Interviewer: The target is L-ectoine synthase from Bordetella avium: MIVRNVKDVIGTPDEVRTDTWVSRRVLLKKDKMGFSFHETTIFPGTRTHIHYKNHLEAVWCIEGDGSIETIADGKRYDLGPGVVYALNEHDEHWLCGGKEPLRVICVFNPPLTGQEVHDADGVYALPQAETA

The starting nanobody is: QWQLVESGGGLVQAGGSLRLSCTASGFTVSNNYVGWYRQTAGNEREWVAFIGFRGKINYADSVKGRFTISRDNAKNTVYLQMNSLKPEDTAVYYCAALDFTEGSRFHWGQGTPVTVSS

Predicted structure:
């Protein structure tokens, strides 16, 4: 059994910060759950280009506001408490912060190792180009 | 204790300029997501500009090209240079910093009022 407090991730290597978001990785590949489990905050007024080519992601929005814009069809969805989105086709998108910090819970399958390259501009957020 | 103190607000004619300052204590502005919101009477606060710890800057579309955010790490201070001011920019301007230690909540300054007359 694993019990962790996200507070204990702050300031450690398992907290990854960019200029558009911060991610606290509470379960990773080394934990052998078959998925990784993260708390992420998307900063207000930000716009991050994301294409997870090697992972599926499900996201549960728990606090704040924002939007997600899919690139394939150009649709935009408002995000806020209770909204869940799932990138079940490795969907390329823009993740946009709103007026208040968007706090979300993220599940990745397969799990992240915590070694994925982060990017100040979001361009290198594509996990396949840097970790293989 | 995280504290943010704004200054530099006031009355200015349309087309004029003001520079707002936000001095932080209890944390380092260069290690945090820091910036500015504004609020008009009867409305919710809206974000204006932010600077991230790597220096990436974001502006609201309504101020892009007119406002410039910057920071002075030696003074632990963030600035908002507001040029070409319009009556629509009239608001109380708040400095805000994102606190990662308690669920990613903003800490707010007291606000500095800006009035742009036509």
């Amino acid at each position: 059994m694993i019990v962790r407090n996200v507070k204990d991730v702050i300031g450690t290597p398992d907290e990854v910060r960019t200029d558009t978001w911060v991610s606290r990785r509470v379960l990773l590949k080394k934990d052998k759950m078959g998925f990784s489990f993260h708390e992420t905050t998307i900063f207000p007024g930000t716009r991050t280009h994301i294409h997870y080519k090697n992972h599926l992601e499900a996201v549960w929005c728990i606090e704040g506001d924002g939007s997600i814009e899919t690139i394939a069809d150009g649709k935009r969805y408002d995000l806020g408490p209770g909204v869940v989105y799932a990138l079940n086709e490795h969907d390329e998108h823009w993740l946009c912060g709103g007026k208040e910090p968007l706090r979300v819970i993220c599940v990745f399958n397969p799990p992240l190792t915590g070694q994925e390259v982060h990017d100040a501009d979001g361009v290198y957020a594509l996990p396949q180009a840097e970790t293989a | 204790q995280w504290q943010l103190v704004e200054s530099g607000g006031g009355l200015v004619q349309a087309g004029g300029s003001l520079r707002l300052s936000c001095t932080a204590s209890g944390f380092t502005v260069s290690n945090n997501y820091v910036g500015w919101y504004r609020q008009t009477a009867g409305n919710e606060r809206e974000w204006v500009a932010f600077i991230g710890f790597r220096g990436k800057i974001n502006y609201a579309d309504s101020v892009k090209g007119r406002f410039t955010i910057s920071r002075d790490n030696a003074k632990n201070t963030v600035y908002l240079q507001m040029n070409s001011l319009k009556p629509e920019d009239t608001a109380v301007y708040y400095c805000a910093a994102l606190d990662f230690t308690e669920g990613s909540r903003f800490h707010w300054g007291q606000g500095t009022p800006v009035t742009v007359s036509s």

Designer: All structures and binding effects here are computational predictions, not measurements.

Interviewer: Numbering each chain sequentially, what does the binder mutation N58L do?

Designer: N58, in CDR2, only grazes target G45 and T46. The mutation is predicted to be neutral. Leucine and binder F50 both settle against T46, but binder N31 loses its backbone hydrogen bond to target R17, perhaps cancelling the gain. The starting design remains the baseline.

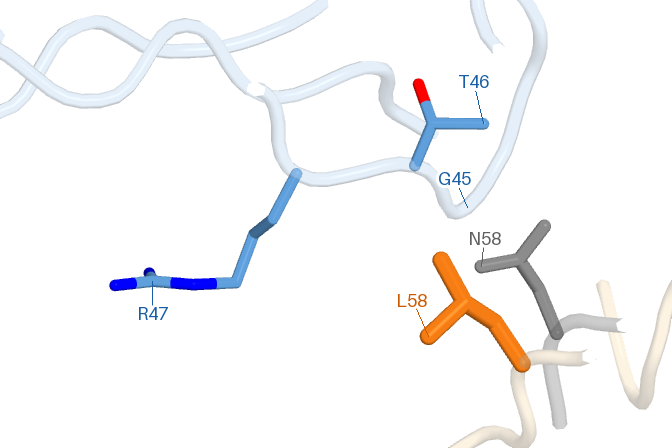
N58L beside target G45, T46 and R47, with the old side chain gray, the new one orange and target residues blue. Only one of the repeated predictions is pictured each time, with dashes for its possible hydrogen bonds; the discussion ignores those that don't recur across predictions.

Interviewer: What about R54G, also in CDR2?

Designer: R54 lies against target D19 and makes a backbone hydrogen bond to it. The modelled interface deteriorates. Glycine keeps the bond but loses the packing, and binder F53 loses its own bond to D19. A side chain here probably helps steady the loop.

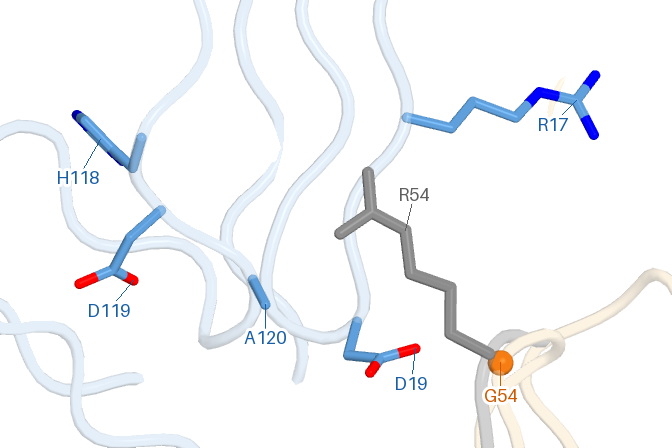
R54G near target R17 and D19.

Interviewer: And Y33F, in CDR1?

Designer: Y33 rests on target F43 and T46 and hydrogen-bonds to the backbone of P44. The prediction is essentially unchanged. Phenylalanine sits against F43 and P44 without that bond, suggesting that the hydroxyl is dispensable.

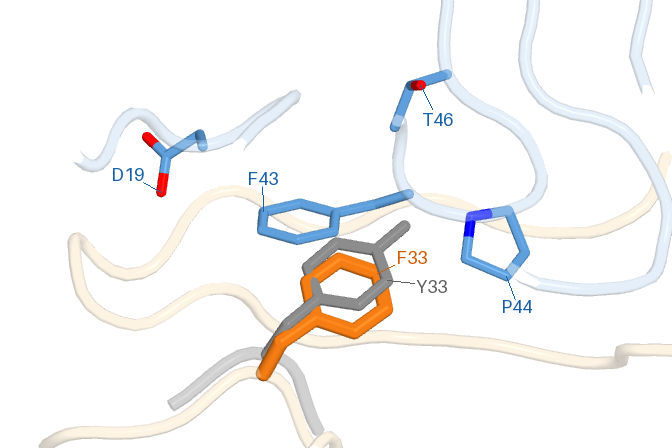
Y33F with target F43, P44 and T46.

Interviewer: How does Y33T compare?

Designer: It replaces the same ring on target F43 and T46, and is predicted to be strongly deleterious. No reliable binding arrangement emerges, so there are no new contacts to read. Threonine is plausibly too small to cover this patch.

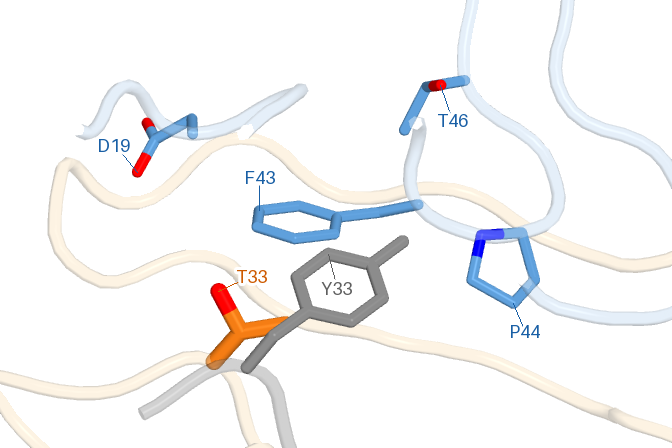
Y33T with target D19, F43, P44 and T46.

Interviewer: What happens with K56H?

Designer: K56, in CDR2, meets target D19 through packing and a backbone hydrogen bond. The predicted effect is neutral. Histidine preserves both contacts, so a full positive charge seems unnecessary here, even beside an aspartate.

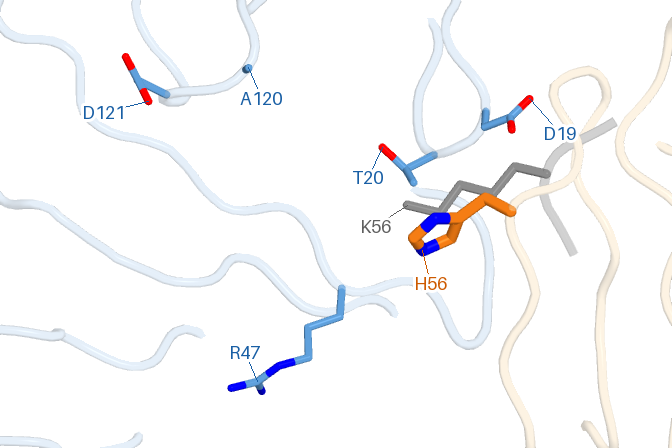
K56H near target D19 and T20.

Interviewer: And G103E, in CDR3?

Designer: Binder G103 brushes target E63 and R103. The modelled interface holds level. The glutamate forms a salt bridge with target R103, but the cost of stripping water from the charges may offset their attraction.

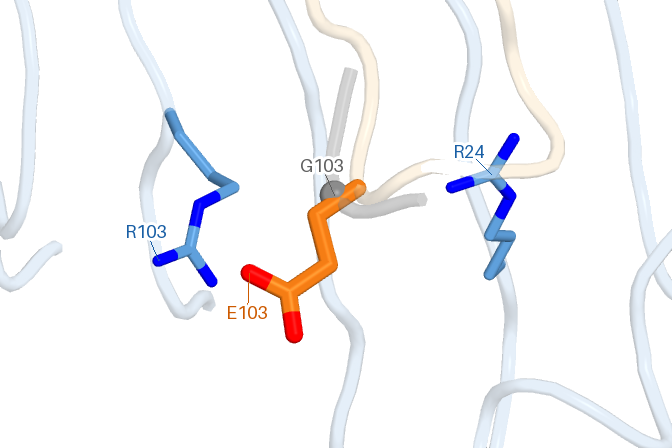
Binder G103E with target R24 and R103.

Interviewer: What does N31H do in CDR1?

Designer: N31 makes a backbone hydrogen bond to target R17. This too is predicted to be neutral. Histidine keeps the bond, which presumably depends little on the side chain.

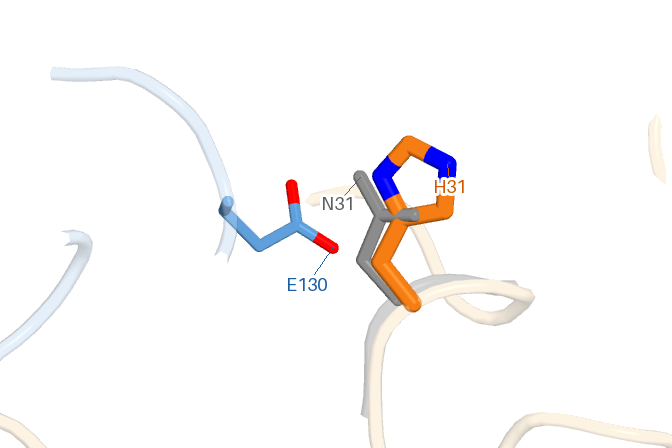
N31H with target E130.

Interviewer: This round pairs F50M with G55K, both in CDR2. What follows?

Designer: F50 lightly touches target P44, as G55 does target D19. The pair is predicted to destabilize the complex. Methionine finds no lasting contact, lysine still only skims D19, and binder R54 stops packing there. Either mutation could be responsible.

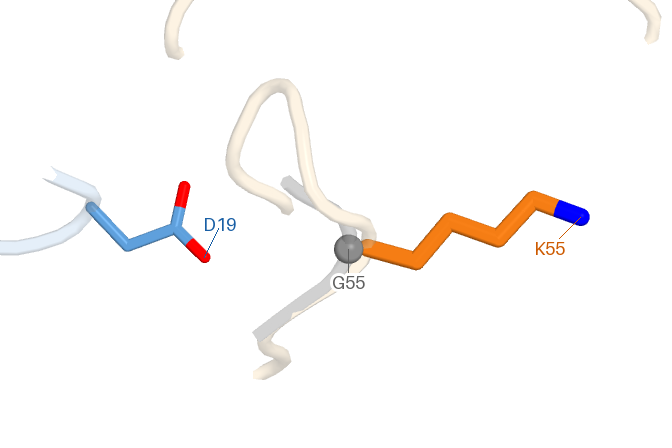
G55K beside target D19.

Interviewer: What about F53D?

Designer: F53, in CDR2, lies along target R17 and T18, with a backbone hydrogen bond to D19. The variant is expected to be a weaker binder. Aspartate gains a salt bridge with R17, but the T18 and D19 contacts go, and binder R54 also releases D19. The charge pair apparently cannot replace the ring's broader fit.

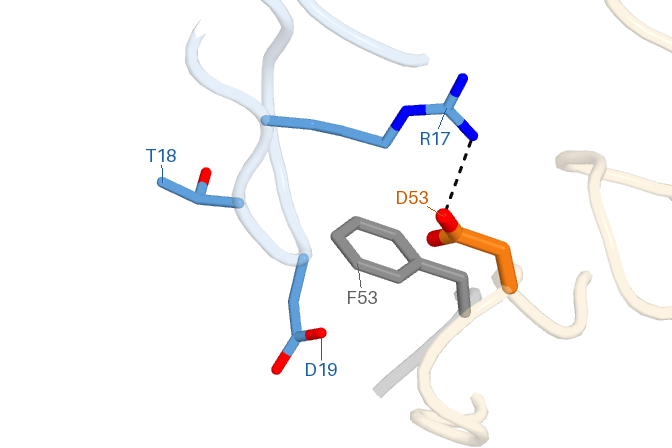
F53D with target R17, T18 and D19.

Interviewer: Suppose Y33F comes with F100L?

Designer: Y33 contacts target F43, P44 and T46, while F100, in CDR3, covers target R17, V22 and F43. Together they are predicted to be neutral. F33 packs against F43 and P44. Leucine keeps R17, V22 and a backbone hydrogen bond to target R24, but leaves F43. Binder F50 gains packing as F53 loses some, possibly an even trade.

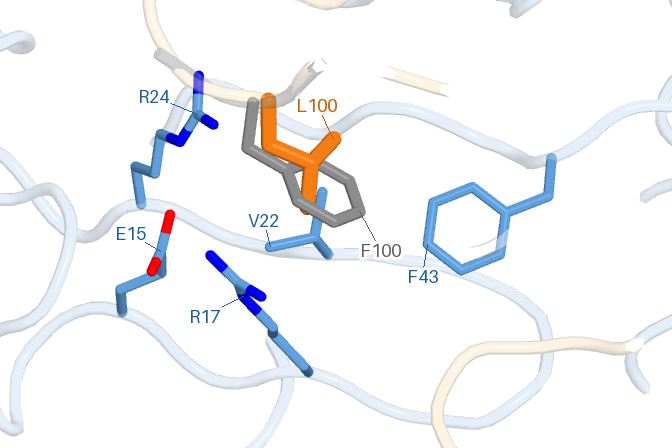
F100L among target R17, V22, R24 and F43.

Interviewer: And N31I with R54I?

Designer: N31 bonds through its backbone to target R17, and R54 holds target D19. Predicted binding stays about the same. I31 loses its bond, while I54 retains both packing and the backbone bond to D19. That suggests position 54 can do without arginine's charge.

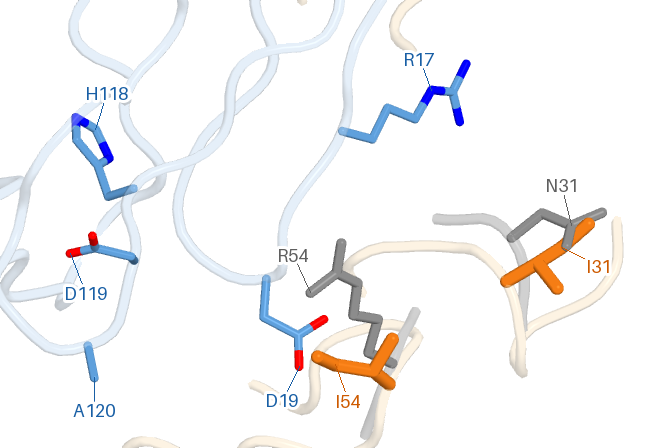
R54I and N31I near target R17 and D19.

Interviewer: How about R54H with T101F?

Designer: R54 again starts on target D19, and binder T101, in CDR3, just reaches target I10. The modelled interface deteriorates slightly. Histidine keeps the D19 contacts and F101 packs against I10, but binder F100 trades target V22 and F43 for I10. That shift may be the cost, though neither mutation is tested alone.

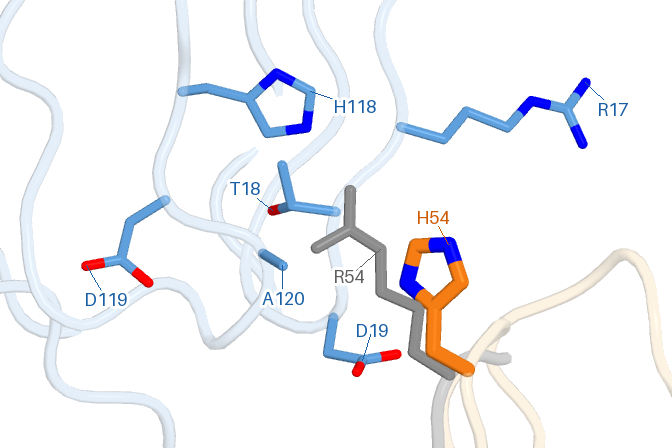
R54H near target R17, T18 and D19.

Interviewer: What does Y33I give?

Designer: The tyrosine spans target F43 and T46 and bonds to P44. Its replacement is predicted to be deleterious. Isoleucine reaches only F43, and although binder F50 gains packing nearby, F53 and F100 lose contacts. Hydrophobicity alone seems insufficient, with a flat aromatic ring fitting better.

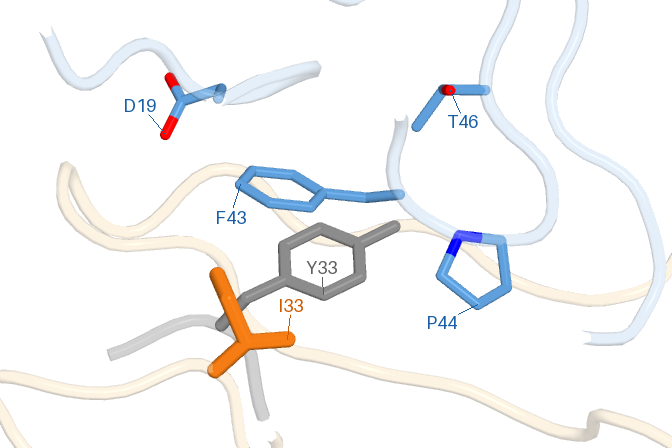
Y33I with target F43, P44 and T46.

Interviewer: And F100L together with F106L, both in CDR3?

Designer: F100 covers target R17, V22 and F43, and F106 leans on target P44 and P101. The modelled interface improves greatly, and this becomes the baseline. L100 keeps its predecessor's contacts, L106 retains only P101, and binder F50 now packs against P44. Smaller side chains may let the surfaces seat better, but the contacts hardly explain so large a gain. F100L was neutral alongside Y33F, and F106L never appears alone, so the credit belongs to the pair.

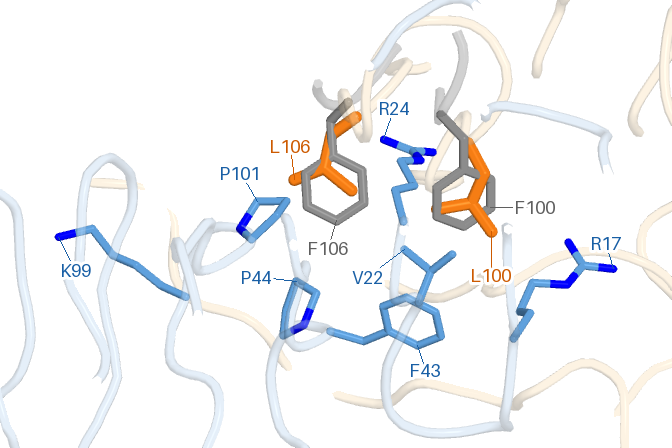
F100L and F106L with target R17, V22, F43, P44 and P101.

Interviewer: On that baseline, what does F53Y do?

Designer: F53 now lies across target R17, T18 and D19, with a backbone bond to D19. The mutation is predicted to be slightly beneficial and is carried forward. Tyrosine stays on R17 and T18, gives up the D19 contacts in this model, and hydrogen-bonds to the R17 backbone. Its hydroxyl likely adds an anchor without sacrificing the ring.

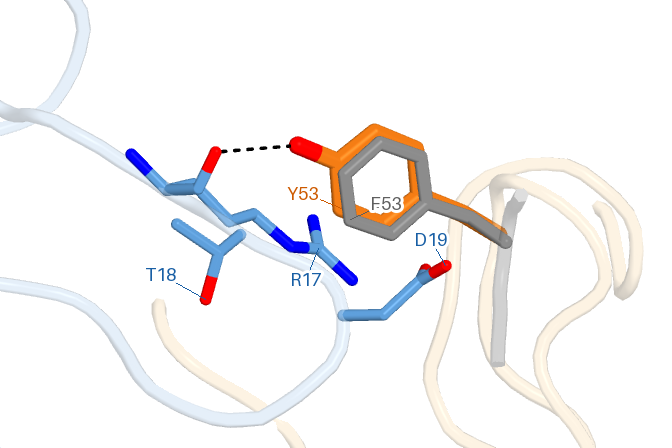
F53Y with target R17, T18 and D19.

Interviewer: What about Y33W?

Designer: Y33 rests on target F43, P44 and T46, bonding to the P44 backbone. Tryptophan is predicted to stabilize the complex and joins the baseline. It keeps F43, P44 and the bond, while binder F50 shifts to target G45 and T46, and binder N31 gains a hydrogen bond to target R17. The indole probably suits this patch as a broader ring that still donates a hydrogen bond.

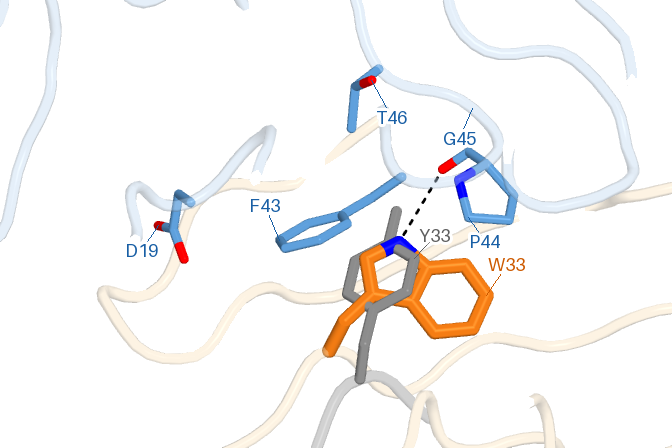
Y33W with target F43, P44, G45 and T46.

Interviewer: And G52R, in CDR2?

Designer: G52 has only glancing contact with target D19. This variant is expected to be a weaker binder, so the baseline stands. Arginine packs against D19 and forms a salt bridge, but binder W33 loses its bond to target P44, and binder N31 its new bond to target R17. The added bulk may displace its neighbours.

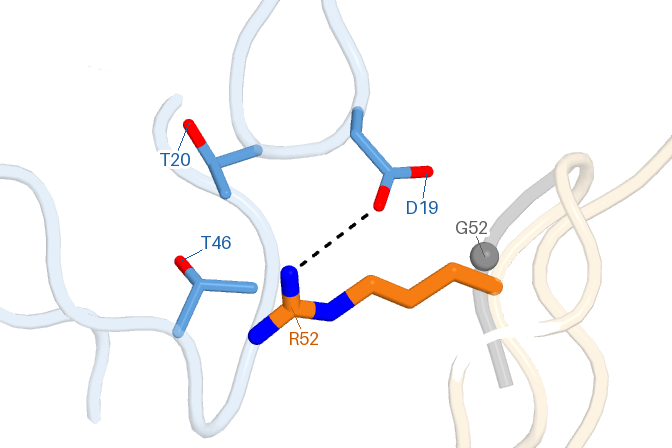
G52R near target D19, T20 and T46.

Interviewer: Which design comes out best overall?

Designer: The one carrying Y33W, F53Y, F100L and F106L, which has a confidently modelled interface and is expected to be a much stronger binder than the start: QWQLVESGGGLVQAGGSLRLSCTASGFTVSNNWVGWYRQTAGNEREWVAFIGYRGKINYADSVKGRFTISRDNAKNTVYLQMNSLKPEDTAVYYCAALDLTEGSRLHWGQGTPVTVSS

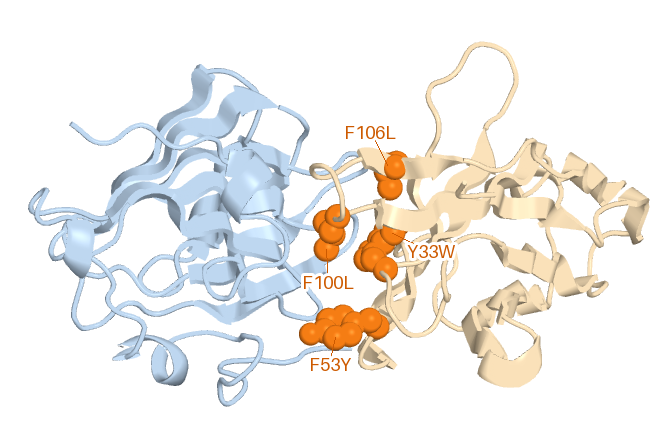
The final complex, with the target pale blue, the binder pale orange and side chains that differ from the start as orange spheres.

Interviewer: So what does this target want from a binder?

Designer: The predictions favor an aromatic ring at binder position 33, preferably tryptophan, against target F43 and P44, and another at 53, with tyrosine slightly ahead, along target R17 and T18. They favor leucines together at 100 and 106, which join binder L98 in covering target V22, F43 and P101.

Around these, the backbone of binder residues 53 to 56 hydrogen-bonds to target D19, and position 54 seems to need a side chain, though not a charged one. Binder S104 bonds to target R24 and T41, while framework Y37, E44 and W47 engage target K99, though these positions go untested.

The predictions argue against threonine or isoleucine at 33, aspartate at 53, glycine at 54, arginine at 52, and F50M combined with G55K. Salt bridges introduced at binder positions 52, 53 and 103 bring no predicted gain, so well-fitted packing and hydrogen bonds to the target's backbone look more promising than added charge.